Designing an antibody against thioredoxin domain-containing protein 17

How do you grip a surface that is already comfortable in water? This site on thioredoxin domain-containing protein 17 mixes arginines, lysine and aspartates with exposed prolines. A binder must repay each polar group for the water it displaces, while fitting around the nonpolar rings in between.

The target sequence: MRLQELLSEIDRNAGKNIFIYFTGSKDKDGKSWCPDCNVADPVITDCATKLPEDSVLIRCEVGDRPTWKDPNNEYRKHDKLRLTCVPTLIKWGTQQRLNDVQCGKRDLVEMLLES

The starting antibody Fv: VH: EVQLVESGGGLVQPGGSLRLSCAASGFIFGKFDMNWVRQAPGKGLEWVGEIESPFNGGTTHYAESVKGRFTISRDDSKNSLYLQMNSLKTEDTAVYYCARLSHDFGDPPDPEENEHPWGQGTTVTVSS VL: DIVMTQTPLSLSVTPGQPASISCKSSQSLLSSNGKQMLNWVLQKPGQSPQRLIYEALFRASGVPDRFSGSGSGTDFTLKISRVEAEDVGVYYCMQDFNDPTFGQGTKLEIK

None of these binders has been made or assayed; all structures and outcomes are computed. HC and LC mark the binder's heavy and light chains, numbered sequentially along each, and residues without a chain label belong to the target.

We begin with LC S31D, LC N33S and LC D99T. LC S31 rests against target P66, LC N33 hydrogen-bonds with T67 and D70, and LC D99 grazes R65. Is this mutant a predicted improvement on the starting design? No, it is a long step backward, with no reliable binding pose. Plausibly the new aspartate is repelled by nearby D64, while serine cannot reach the asparagine's partners.

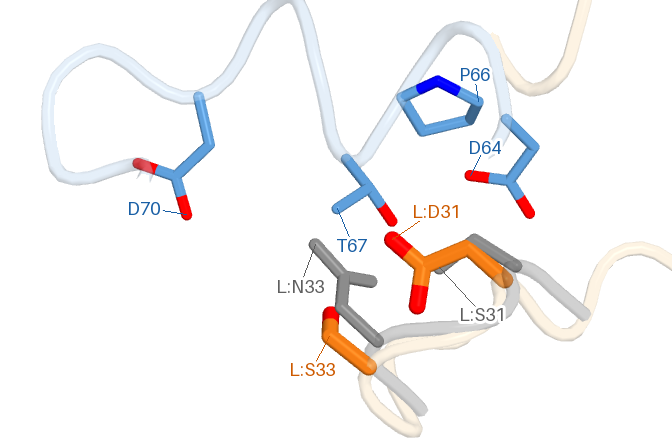
LC S31D and LC N33S near target D64, P66, T67 and D70, with old side chains gray, new ones orange and target residues blue. Here and below, any dashes link polar atoms that lie close in one sampled model; only those that persist from model to model count as bonds in the text.

The starting design remains the current lead. Next come HC E52D, LC N33R and LC N98W. HC E52 brushes K69, LC N33 holds T67 and D70, and LC N98 has a backbone hydrogen bond with R65. Should we expect worse binding? Yes, worse. The placement is uncertain, but arginine and tryptophan may be too bulky to replace compact asparagines.

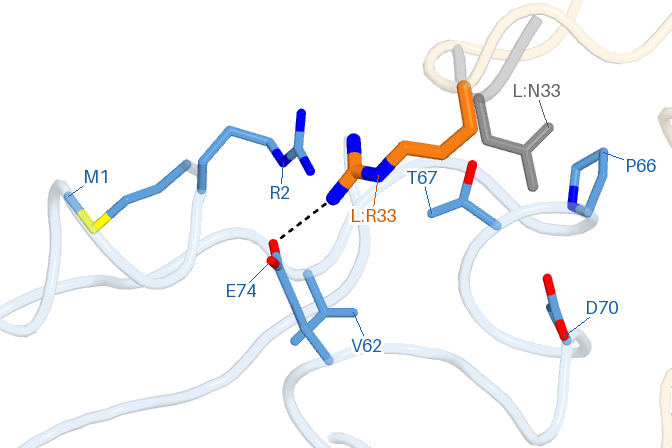
LC N33R with target P66, T67, D70 and E74.

HC E50 forms salt bridges with R65 and K69, whereas HC P111 has no lasting target contact. True or false: HC E50I with HC P111M strengthens predicted binding. False; it weakens, and no clear pose emerges. Isoleucine cannot neutralize those positive charges, which is the likeliest cost.

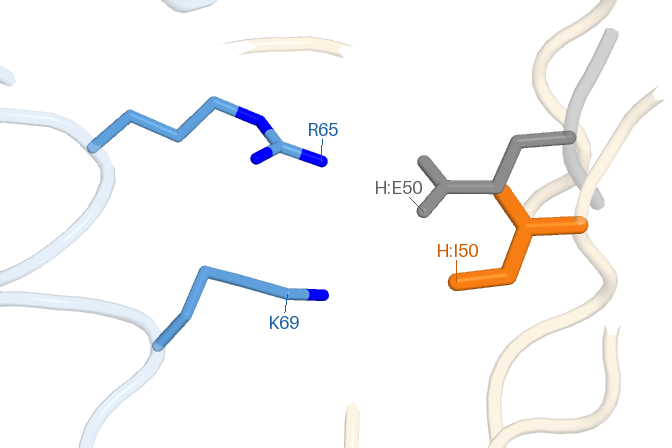
HC E50I with target R65 and K69.

Consider HC D33T, HC F105I and LC F97H. HC D33 pairs with K69, HC F105 lies against K69 and R76, and LC F97 covers D64 and P66. Does this beat the current lead? No, it is predicted to be far worse and cannot be placed confidently. Losing a salt bridge and changing both phenyl rings could each contribute.

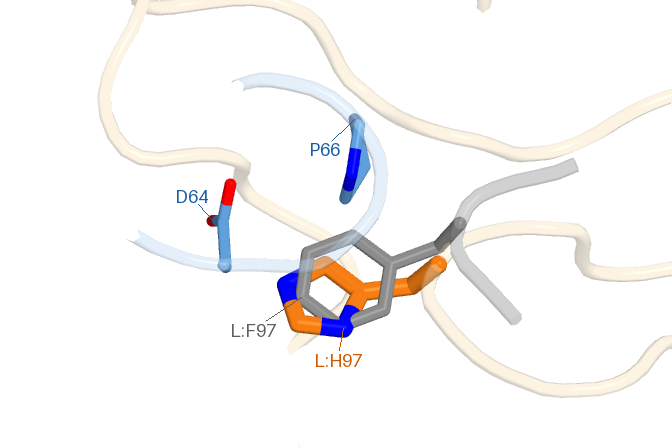
LC F97H with target D64 and P66.

Now take HC N56M, LC S31H and LC N98Y. HC N56 hydrogen-bonds to W68 and R76, LC S31 touches P66, and LC N98 makes its backbone bond with R65. Is modelled binding going to suffer? Yes, badly, and the pose is unresolved. Methionine lacks the amide's hydrogen-bonding groups, and the added rings may crowd the light-chain loops.

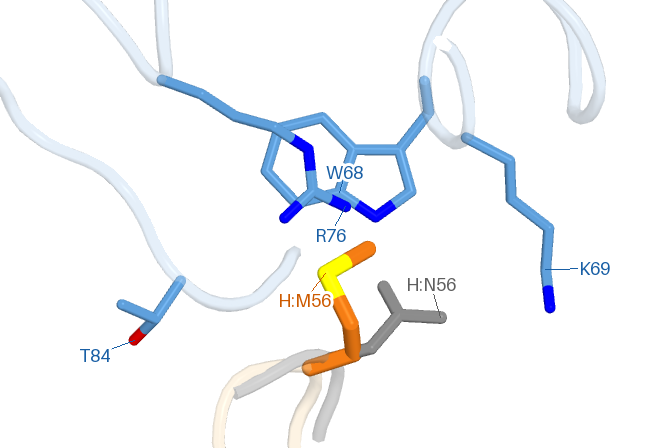
HC N56M, overlaid on the current lead's pose, with target W68, K69, R76 and T84.

HC F55 skims R76 and T84, and LC M37 leans on P66. True or false: HC F55L with LC M37I tightens binding. False; computed binding is weaker. The leucine gains a backbone hydrogen bond with R76, and the isoleucine still meets P66. Elsewhere, HC F105 reaches P66 and LC D96 pairs with R65, but HC N56 loses W68 and LC N33 stops packing against T67. These mixed changes do not clearly explain the decline.

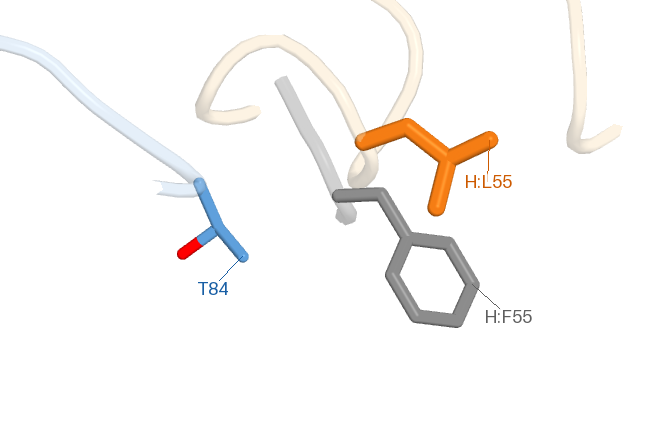
HC F55L with target T84.

What about HC D33F, LC N98L and LC D99S? HC D33 is a charge partner of K69, LC N98 has the backbone bond with R65, and LC D99 lightly touches that arginine. Is this an improvement? No, the prediction is much worse, with no dependable pose. Putting a nonpolar ring where a carboxylate served K69 is one likely cause.

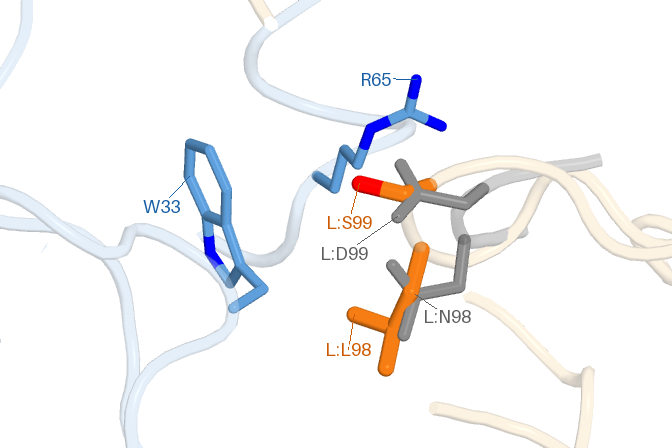
LC N98L and LC D99S with target W33 and R65.

Try HC H103Y, LC L30G and LC F97Y. HC H103 sits against P71, LC L30 just reaches D64, and LC F97 covers D64 and P66. Will this mutant bind worse? No, it is predicted to bind better, and it becomes the current lead. Both tyrosines preserve the old packing, and LC Y97 adds a hydrogen bond to D64. Around them, HC E52 gains a salt bridge with K69, HC P111 meets N72 and LC S31 bonds to D64, although HC N56 loses W68. A ring bearing a hydroxyl seems well suited to a proline beside an aspartate, but no substitution can take sole credit.

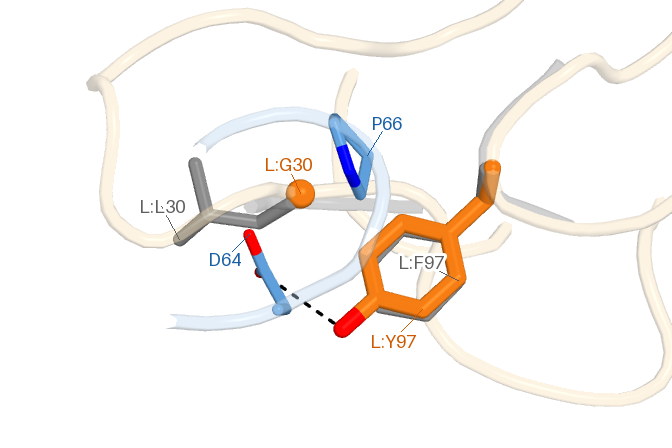
LC F97Y and LC L30G with target D64 and P66.

In this new lead, HC N56 hydrogen-bonds to R76, LC S31 to D64 and T67, and LC Y97 to D64; both light-chain residues also touch P66. True or false: HC N56R, LC S31I and LC Y97I together strengthen binding. False; predicted binding falls sharply, leaving no trustworthy pose. The arginine probably faces repulsion from K69 and R76, and neither isoleucine can replace a hydroxyl.

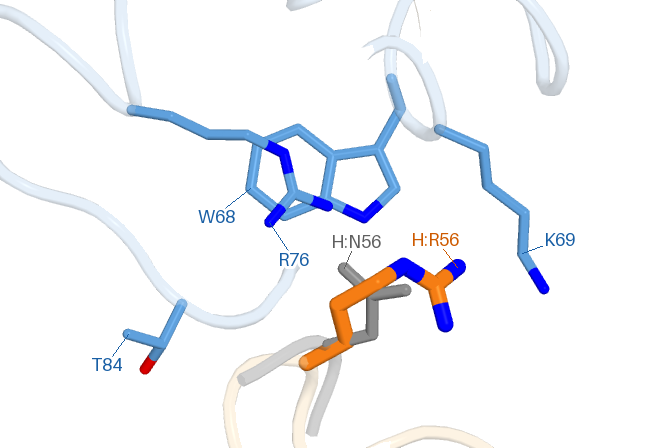
HC N56R, overlaid on the current lead's pose, with target W68, K69, R76 and T84.

Next are LC S31A, LC S32N and LC P100I. LC S31 touches D64, P66 and T67, LC S32 has a backbone bond with D64 and a hydrogen bond to T67, and LC P100 has no steady partner. Is this a step forward? Yes, predicted binding improves, and all three substitutions join the current lead. LC A31 gives up the serine's hydrogen bonds but stays against P66. LC N32 packs against D64, bonds with its side chain and backbone, and makes a backbone bond with T67. LC I100 remains without a steady contact. The asparagine's network may outweigh the losses, which also include backbone bonds between LC N33 and P66 and between LC D96 and R65.

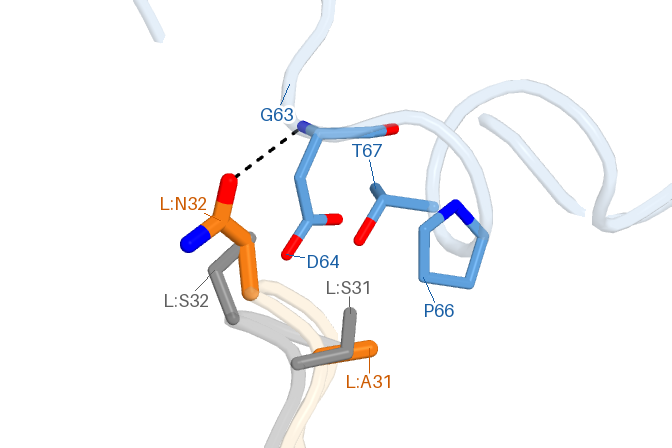
LC S32N and LC S31A with target G63, D64, P66 and T67.

Suppose we make HC F55T, LC A31H and LC D99Q. By now HC F55 has a backbone bond with R76, LC A31 rests on P66, and LC D99 forms a salt bridge with R65. Is binding expected to worsen? Yes, greatly, and the mutant finds no convincing placement. Histidine may not fit beside P66, and glutamine removes a charge that complemented R65.

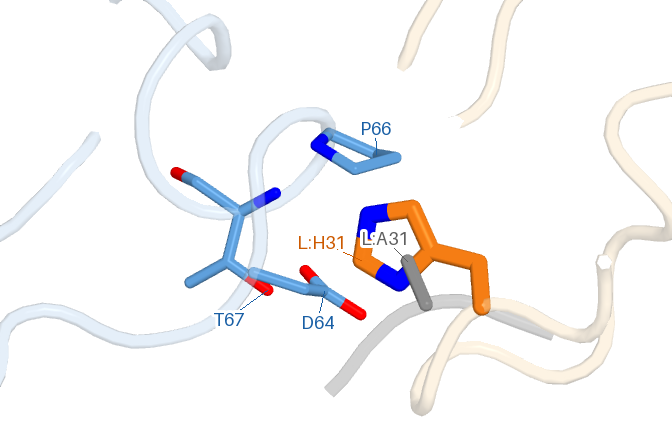
LC A31H with target D64, P66 and T67.

At the edge of the site, HC P54 grazes T84, HC G57 bonds backbone to backbone with T84, and HC P108 brushes R82. True or false: HC P54Y, HC G57T and HC P108W improve binding. False; modelled binding weakens. None of the larger side chains finds a steady contact. HC H61 gains a hydrogen bond to R65, but HC F105 leaves D70 and HC P109 leaves P71. The glycine and prolines may be maintaining useful loop shapes.

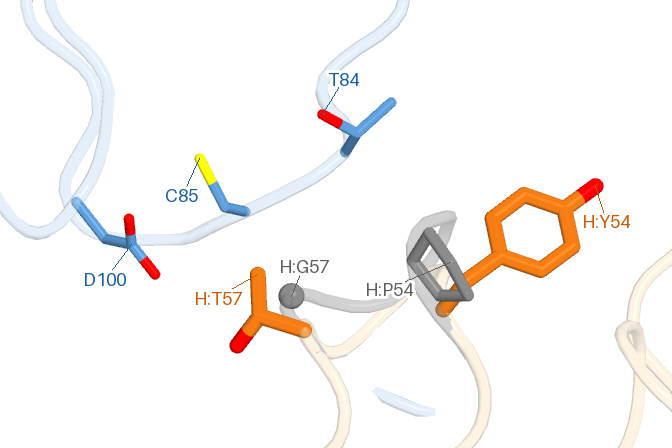
HC G57T and HC P54Y with target T84, C85 and D100.

Now consider HC N56E with LC G30L, which restores the original leucine. HC N56 hydrogen-bonds to R76, and LC G30 hardly touches D64. Is this an improvement? Yes, predicted binding is better, and this mutant becomes the current lead. HC E56 forms salt bridges with K69 and R76, while HC E50 releases K69 and HC F105 loses contact with D70. Since LC L30 also only grazes D64, charge pairing is the likelier explanation, although the substitutions are not tested separately.

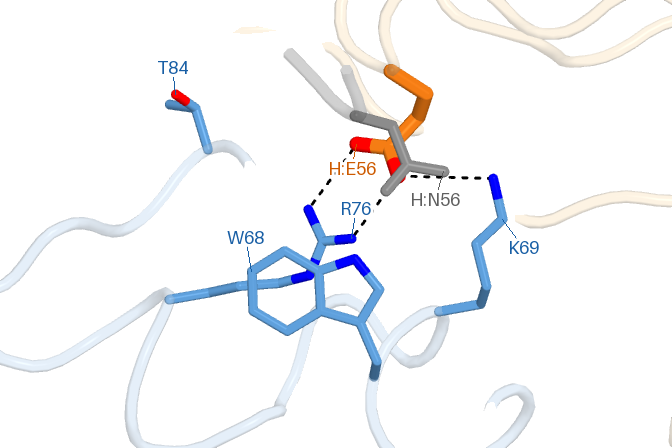
HC N56E with target W68, K69, R76 and T84.

Take HC E52D, HC P54E and HC F105W. HC E52 bridges R65 and K69, HC P54 now lacks a steady contact, and HC F105 lies against K69 and P71. Is this mutant going to bind worse? Yes, far worse in the prediction. The shorter HC D52 keeps K69 but loses R65, and HC E54 finds no lasting partner. HC W105 spreads across K69, D70, P71 and R76, so wider contact does not guarantee a gain. The lost bridge, or the cost of covering charged groups, may be responsible.

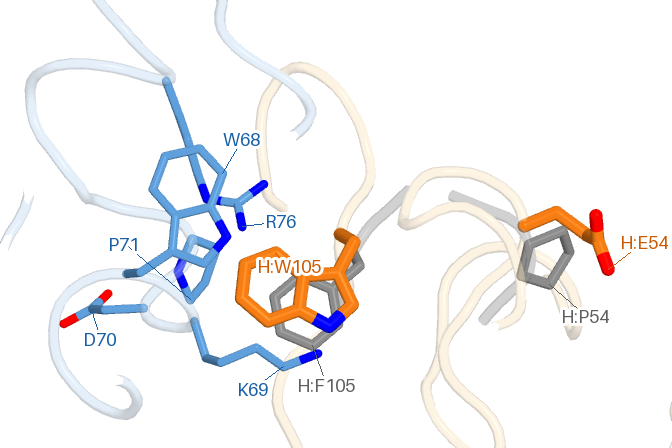
HC F105W and HC P54E with target W68, K69, D70, P71 and R76.

The best design therefore carries HC N56E, HC H103Y, LC S31A, LC S32N, LC F97Y and LC P100I. It has a confidently modelled interface and is predicted to bind far better than the starting design.

Its sequence: VH: EVQLVESGGGLVQPGGSLRLSCAASGFIFGKFDMNWVRQAPGKGLEWVGEIESPFEGGTTHYAESVKGRFTISRDDSKNSLYLQMNSLKTEDTAVYYCARLSYDFGDPPDPEENEHPWGQGTTVTVSS VL: DIVMTQTPLSLSVTPGQPASISCKSSQSLLANNGKQMLNWVLQKPGQSPQRLIYEALFRASGVPDRFSGSGSGTDFTLKISRVEAEDVGVYYCMQDYNDITFGQGTKLEIK

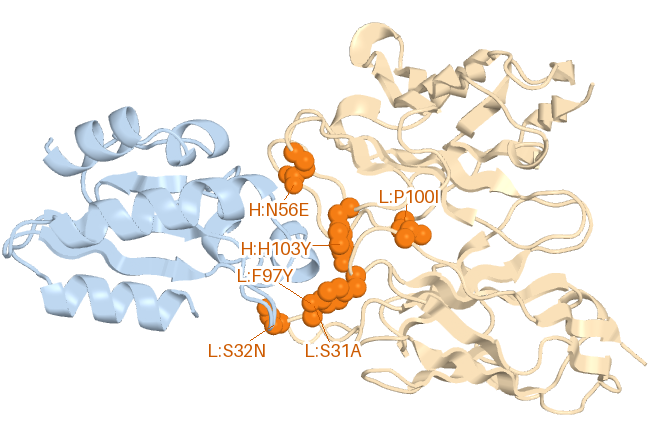
The final complex, with the target pale blue, the binder pale orange and side chains that differ from the start as orange spheres.

So what does this target want? The predictions favor carboxylates facing R65, K69 and R76: aspartate at HC 33 and glutamates at HC 50, 52 and 56. They favor covering P71 with HC Y103, HC F105 and HC P109, and P66 with LC Y97, LC M37 and a small residue at LC 31. Along D64, T67 and D70, they favor hydrogen-bonding groups from LC N32, LC N33 and LC Y97, with LC K35 supplying a positive charge for D70.

They disfavor mutants that remove or shorten those acids, put arginine or methionine at HC 56, add bulk or charge at LC 31, or replace LC N98 or the glycine and prolines at the heavy-chain rim with larger residues. Because every mutant combines substitutions, each of these preferences remains an inference.